Minibinder design against a DUF1828 domain-containing protein from Neobacillus

Target sequence: MKLKYQYDKEILTISEKQSESDIEITILFRNEESAKHLEAIRIFFDENDIYTDAIFNTYTDNSHQVIVRKDYYIDFILQLFKQTLLKSITWE

Starting binder: SEYLLEKIEEADKIADQVEDILKFVQQEYPGDKERIDVVKSLADSIKEIYDEAEAEGYPEDVLDELEKAEDKIYDAVRKANAANQ

The two are predicted to dock like this:
């Protein structure tokens, strides 16, 4: 059973790539206004010392890369929900 | 089982954040009952995990941890619903 989420593909797309200890989350926003919510999430992680390994990159094609450790991946998904970037989450 | 131990850890993480999440939602999007209902469904899922762990004979301290996580979420939902009135 995993934490699953739904989002509006007309606002953003989300893809995940898993490695040994990290999850890479790639987000492409369809509009610039929604990308401001990701900045709020970056600040949340930056202000909490336990998340010091979180990496947030913005590329020239406006794709956004987030790299988080597996042990705080669920924290990142919950922050996406808090910021209304997800429509719903289910825990199965 | 190892899957239930993983679920217990996830339940704790969810419970730790939901009060902050619902306070933010109420402040920025007053009247958003849909997000409160999503959070409530996470507590319903923890209740299902509690029932499964109890049926498999997990120790009391594990069951207490799940109950605490469930209670935290329901309390936050109750507060959020009250604030919408």
């Amino acid at each position: 059973m995993k934490l699953k989420y739904q989002y509006d593909k007309e606002i953003l797309t989300i893809s995940e790539k898993q490695s040994e200890s990290d999850i890479e989350i790639t987000i492409l926003f369809r509009n610039e206004e929604s990308a401001k919510h990701l900045e709020a999430i970056r600040i949340f992680f930056d202000e909490n010392d336990i998340y010091t390994d979180a990496i947030f990159n913005t590329y020239t094609d406006n794709s956004h890369q987030v790299i988080v450790r597996k042990d705080y991946y669920i924290d990142f998904i919950l922050q996406l929900f808090k910021q209304t970037l997800l429509k719903s989450i289910t825990w199965e | 089982s190892e899957y239930l131990l993983e679920k217990i850890e996830e339940a704790d993480k969810i419970a730790d954040q939901v009060e902050d999440i619902l306070k933010f939602v109420q402040q920025e999007y007053p009247g958003d009952k849909e997000r409160i209902d999503v959070v409530k469904s996470l507590a319903d899922s923890i209740k299902e995990i509690y029932d499964e762990a109890e049926a498999e004979g997990y120790p009391e301290d594990v069951l207490d941890e799940l109950e605490k996580a469930e209670d935290k979420i329901y309390d936050a939902v109750r507060k959020a619903n009250a604030a919408n009135q």

All structures and outcomes here were computational predictions, and none was checked by experiment.

Step 1. Y29L changed a binder loop residue that rested against target T84. Following this mutation, the complex showed essentially unchanged predicted binding, and the starting design remained the reference. Leucine still reached T84, which suggested that the contact needed neither an aromatic ring nor a hydroxyl group.

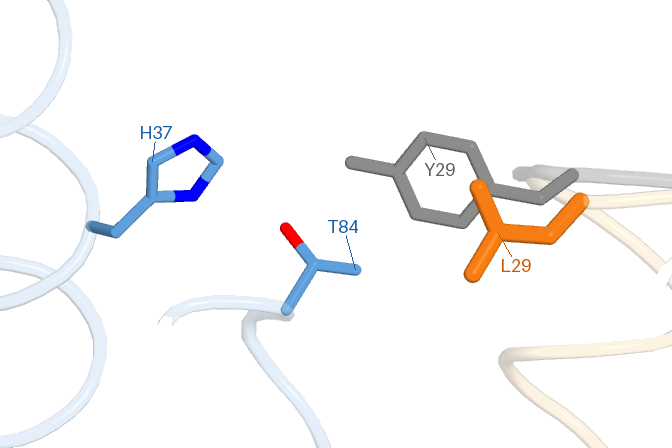
Y29L near target H37 and T84, with the old side chain in gray, the new one in orange and target residues in blue. Throughout, dashed lines are the polar contacts of just the one model drawn; a bond that most other predictions lack is treated as absent in the text.

Step 2. I21A shortened a side chain in the binder's first helix that lay against target L78, F81 and K82. With it applied, predicted binding went down sharply, and the mutation was dropped. The binder could no longer be placed reliably on the target. Alanine was probably too small to cover the nonpolar surface formed by L78 and F81.

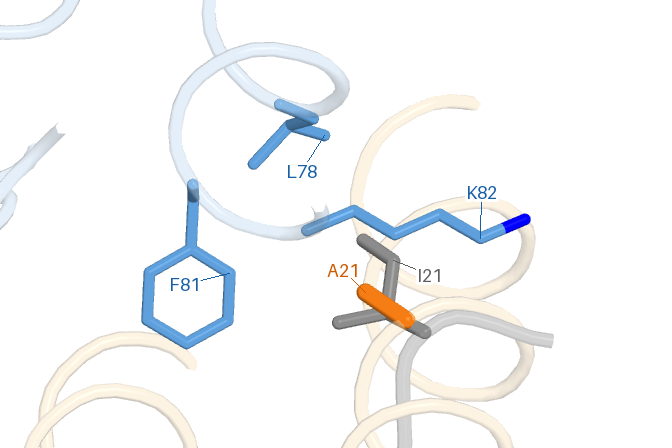
I21A with target L78, F81 and K82.

Step 3. R35K swapped one positive residue for another in the binder's second helix, where arginine touched target F81 and T84 and hydrogen-bonded to the backbone of L86. I read this as a large predicted loss for binding, and the reference stood. Lysine kept the contacts with F81 and T84 but lost the hydrogen bond. Charge alone was apparently insufficient, and the reach and shape of arginine's guanidinium group seemed to matter.

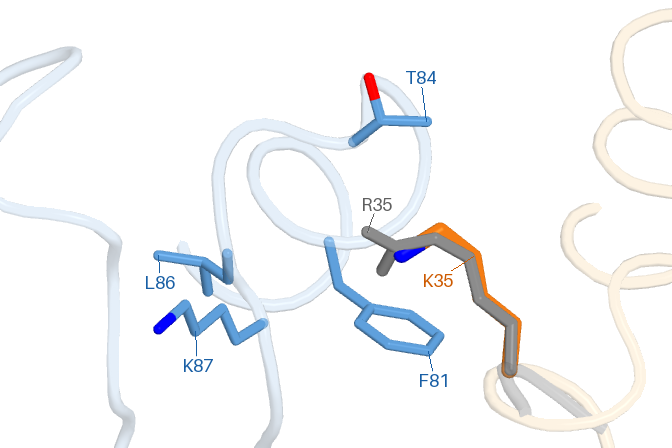
R35K with target F81, T84, L86 and K87.

Step 4. Q17R/R35L replaced the same arginine along with binder Q17, which sat in the first helix, hydrogen-bonded to target D75 and Q79 and touched L78. The predicted call was far worse, and neither mutation was kept. No dependable binding arrangement emerged. Leucine cannot donate a side-chain hydrogen bond to target L86, so step 3 made R35L a plausible cause, although Q17R may also have contributed.

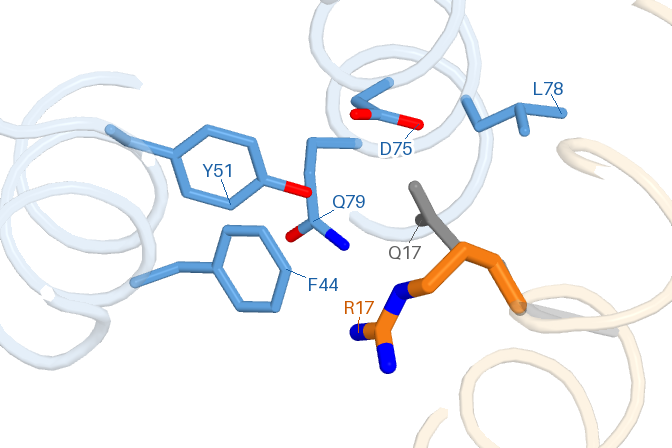
Q17R, with the variant laid onto the earlier design's pose, near target F44, Y51, D75, L78 and Q79.

Step 5. K7E/V39G altered both binder helices. K7, in the first, touched target M1 and W91 and hydrogen-bonded to the backbone of E92, while V39, in the second, only grazed F81. When the pair went in, predicted affinity fell, so it was discarded. E7 touched M1 and bonded to its backbone but left W91 and E92, and G39 made no lasting target contact. Binder E10 also lost its hydrogen bond to W91. Poorer coverage of that tryptophan or glycine's tendency to loosen a helix could each have been responsible.

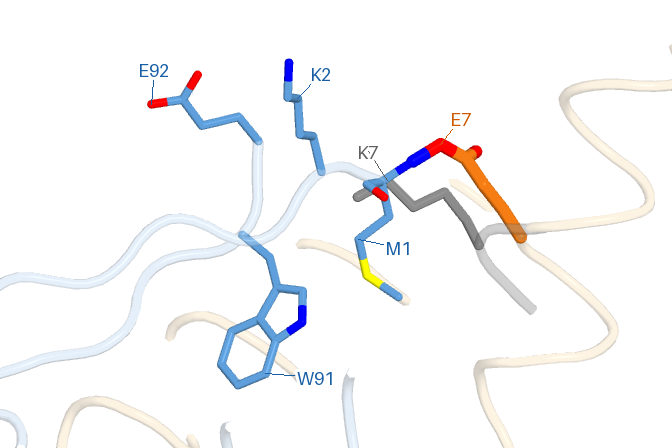
K7E with target M1, K2, W91 and E92.

Step 6. I14E put a charge in the binder's first helix, where isoleucine had nestled against target I74 and W91. Following the change, the complex showed severely impaired predicted binding, and the reference was retained. The binder's position became uncertain, probably because burying a carboxylate among nonpolar side chains strips it of water with little in return.

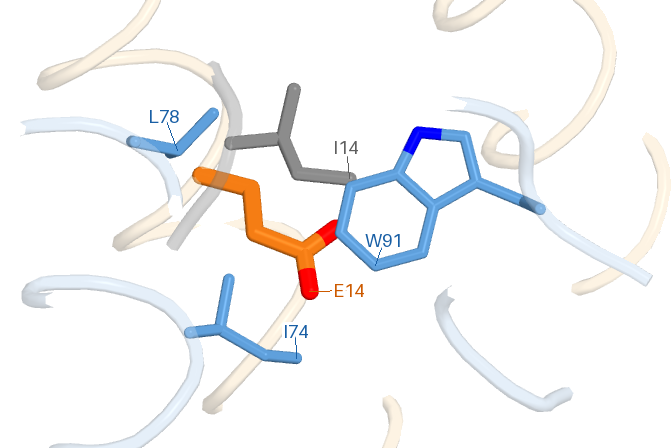
I14E with target I74, L78 and W91.

Step 7. V38L enlarged a residue in the binder's second helix that met target F81 and S88. Once it was applied, predicted binding went down steeply, and valine stayed. There was no trustworthy model of the complex to inspect. Since both residues are hydrophobic, the likeliest explanation was that leucine did not fit where the helix ran close to the target's strand.

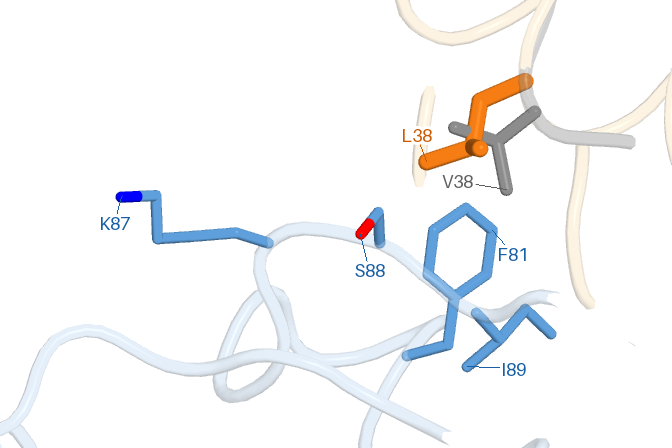
V38L, with the variant laid onto the earlier design's pose, near target F81, K87, S88 and I89.

Step 8. I14M placed a flexible nonpolar side chain at the binder position facing target I74 and W91. As I saw it, this was a non-event for predicted binding, and it was not adopted. Methionine kept both contacts and also reached target L78. Taken with step 6, this suggested that the site needed hydrophobic character but allowed some variation in shape.

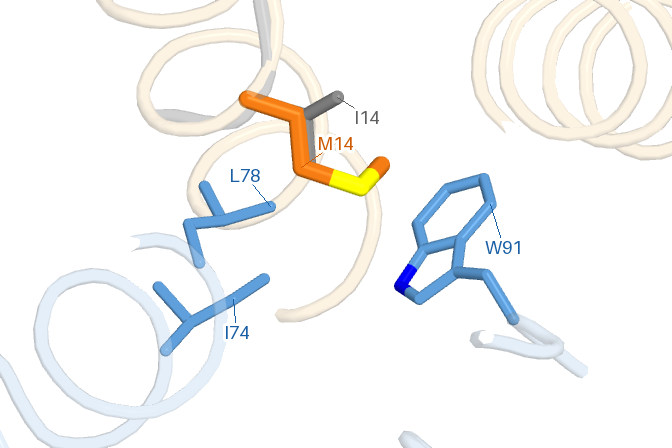
I14M with target I74, L78 and W91.

Step 9. Q17N/D20I changed the binder glutamine that bonded to target D75 and Q79 and touched L78, plus the aspartate one turn along, which formed a salt bridge with target K82. The predicted call was no real difference, leaving the reference in place. N17 kept only the L78 contact, I20 just brushed K82, and binder I14 lost touch with target I74. The lost polar bonds appeared to be worth little, perhaps because water could satisfy the same groups.

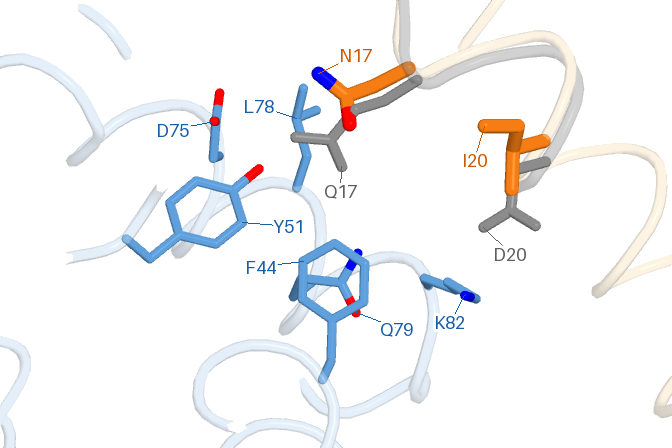
Q17N/D20I with target F44, Y51, D75, L78, Q79 and K82.

Step 10. Q17M removed the binder amide that bonded to target D75 and Q79, beside L78. With methionine put in, predicted affinity held, and the reference did not change. M17 lay against target F44, D75, L78 and Q79 without hydrogen bonding. The added packing may have offset the lost bonds, or, as step 9 hinted, those bonds contributed little.

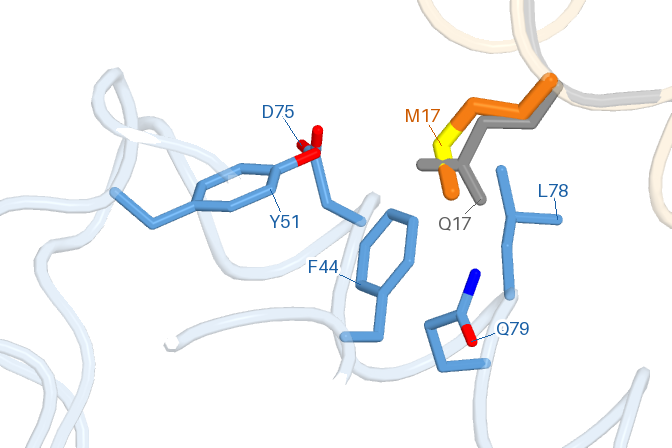
Q17M with target F44, Y51, D75, L78 and Q79.

Step 11. A11R introduced a long, charged side chain in the binder's first helix, where alanine sat against target W91. Following this mutation, predicted binding was heavily impaired, and it was rejected. R11 still touched W91, and binder L42 now did too. However, binder K7 lost its contacts with target W91 and E92, and binder E10 lost its hydrogen bond to W91. Arginine probably crowded a space that alanine had left open for the tryptophan.

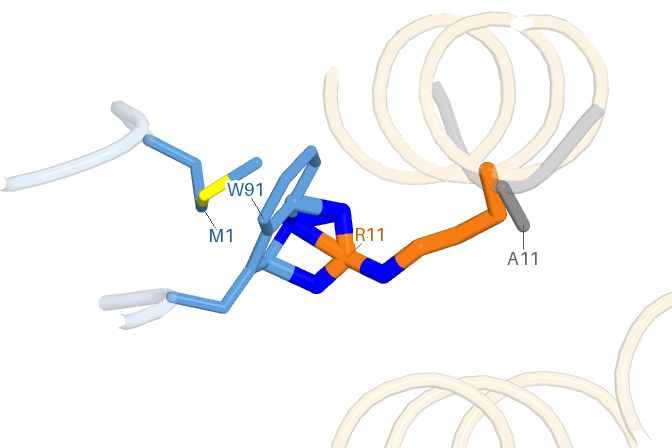
A11R with target M1 and W91.

Step 12. I14L/Q17N changed the binder isoleucine against target I74 and W91 and the glutamine against D75, L78 and Q79. With both applied, predicted binding went up, and this design became the reference. L14 contacted L78 and W91 instead of I74 and W91, while N17 touched L78 and hydrogen-bonded to D75. Binder R35 gained a bond to the backbone of target F81. Leucine's different branching and the shorter asparagine may have let the helix settle better around L78, but neither mutation was tested alone, so the credit belonged to the pair.

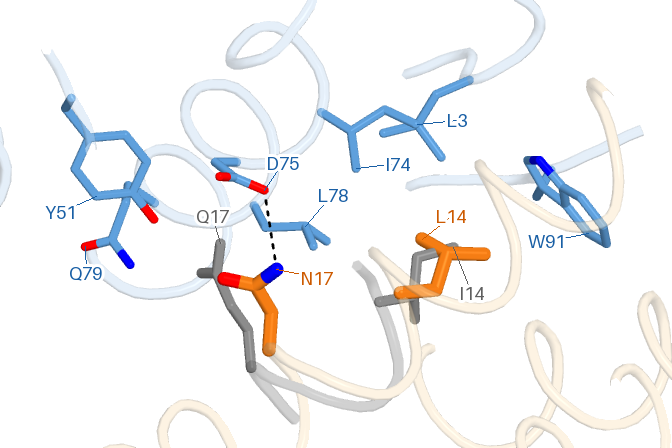
I14L/Q17N with target L3, Y51, I74, D75, L78, Q79 and W91.

Step 13. I21L/S45Q altered the binder isoleucine on target L78, F81 and K82, and a second-helix serine that touched target W91 and bonded to its backbone. I counted the pair as a predicted loss for binding, and the step 12 reference stood. L21 kept the same partners, while Q45 touched W91 without the hydrogen bond. That missing bond was a possible cause, but a poorer fit of leucine could not be excluded.

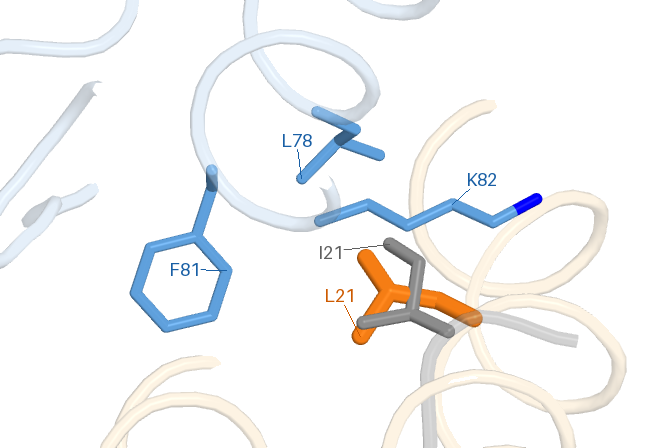
I21L with target L78, F81 and K82.

Step 14. K7I replaced the binder lysine that, in the current reference, touched target W91 and bonded to the backbone of E92. The predicted call was better, and K7I joined I14L/Q17N in a new reference. I7 lay against target M1 and W91, and binder I49 also reached M1. The gain came despite losing the E92 bond and the hydrogen bond from binder E10 to W91. Nonpolar packing across methionine and tryptophan seemed to be worth more here than those polar links.

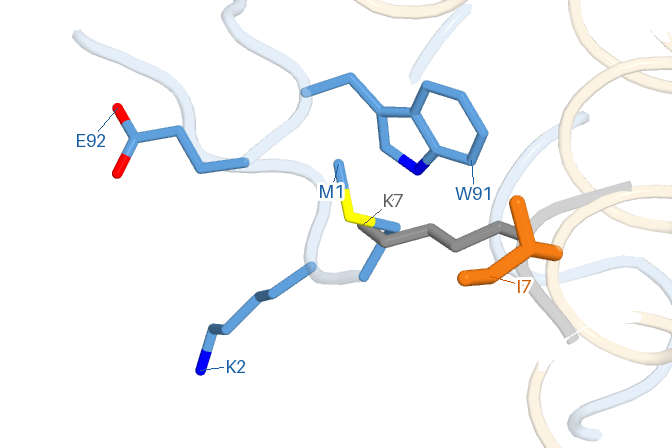
K7I with target M1, K2, W91 and E92.

Step 15. I7V trimmed one carbon from the binder isoleucine touching target M1 and W91. When valine went in, predicted affinity fell, so isoleucine was retained. V7 contacted M1 but no longer reached W91. Hydrophobicity alone was apparently not enough: the side chain had to extend to the tryptophan, a contact that E7 had also lacked in step 5.

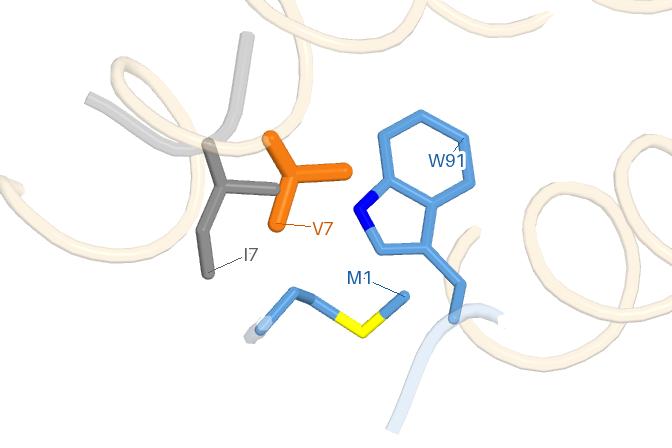
I7V with target M1 and W91.

Step 16. K13Q removed a charge from the binder's first helix, where lysine hydrogen-bonded to the backbone of target D71 and touched I74. Following the swap, predicted binding was about the same, and the reference stayed. Glutamine preserved both interactions, and binder L14 picked up a contact with I74. A long hydrogen-bond donor seemed sufficient, with or without the charge.

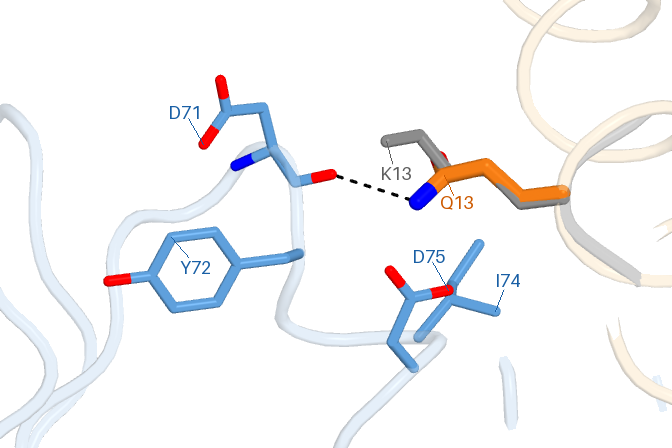
K13Q with target D71, Y72, I74 and D75.

Step 17. F24D/S45V changed a first-helix binder phenylalanine lying along target K82 and the binder serine bonded to the backbone of target W91. With the pair applied, predicted binding went down a long way, and it was set aside. D24 formed a salt bridge with K82, as did binder K13 with target D75, while V45 touched W91 without a hydrogen bond. Binder I7 and A11 lost contact with W91, and binder R35 lost its bond to target F81. The new charge pairs apparently could not offset these losses, though the two mutations' effects were inseparable.

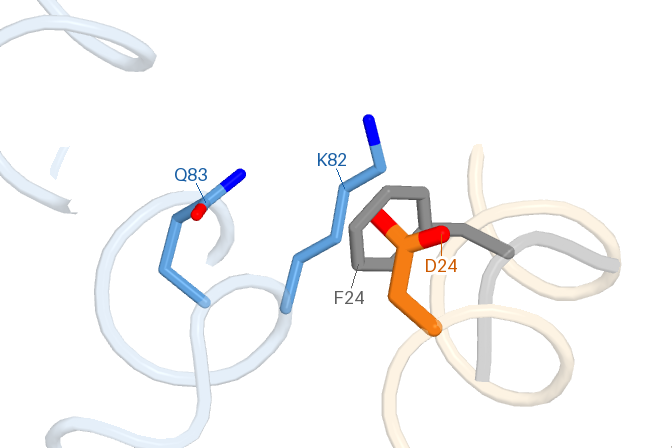
F24D with target K82 and Q83.

Step 18. I21M put an unbranched side chain in place of the binder isoleucine on target L78, F81 and K82. In my reading, this was a major predicted loss for binding, and the reference was kept. Methionine touched F81 and K82 but not L78. Together with the alanine and leucine results, this suggested that the site favored isoleucine's particular shape, beyond its size and hydrophobicity.

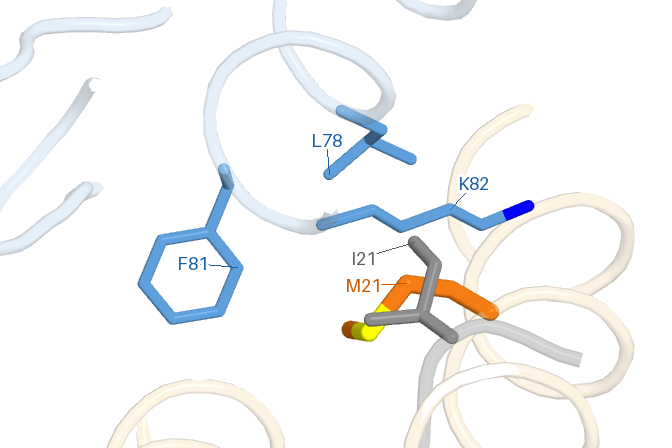
I21M with target L78, F81 and K82.

The best design overall was the step 14 reference, carrying K7I/I14L/Q17N. It was predicted to bind far better than the starting design, with a confidently modelled interface.

Final binder: SEYLLEIIEEADKLADNVEDILKFVQQEYPGDKERIDVVKSLADSIKEIYDEAEAEGYPEDVLDELEKAEDKIYDAVRKANAANQ

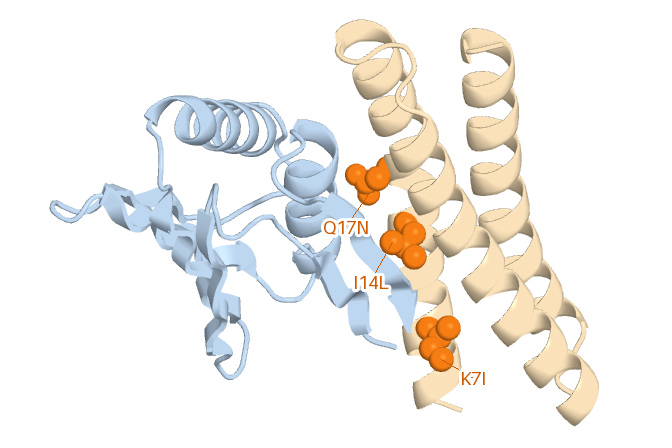
The whole final complex, with the target in pale blue, the binder in pale orange and side chains that differ from the start as orange spheres.

The predictions favored closely fitted nonpolar side chains around two parts of the target. Around target W91 and M1, they preferred isoleucine at binder position 7, a small residue at 11 and a hydrophobic one at 14, where leucine, paired with N17, did best. Binder I46 and I49 also lined this patch but were never varied. Around target L78 and F81, they preferred isoleucine at binder position 21 and valine at 38.

Among polar contacts, the clearest preference was for binder R35, bonded to the backbone of target F81 and L86. Binder S45, bonded to the backbone of W91, and F24, against K82, also looked worth keeping, although they were only changed in pairs. Binder positions 13, 17, 20 and 29 tolerated some substitutions, and hydrogen bonds and salt bridges to target D75, Q79 and K82 appeared to count for little. The predictions argued against a buried charge at binder position 14, added bulk at 11 or 38, shortening isoleucine at 7 or 21, and assuming that a conservative swap at 21 or 35 would be harmless.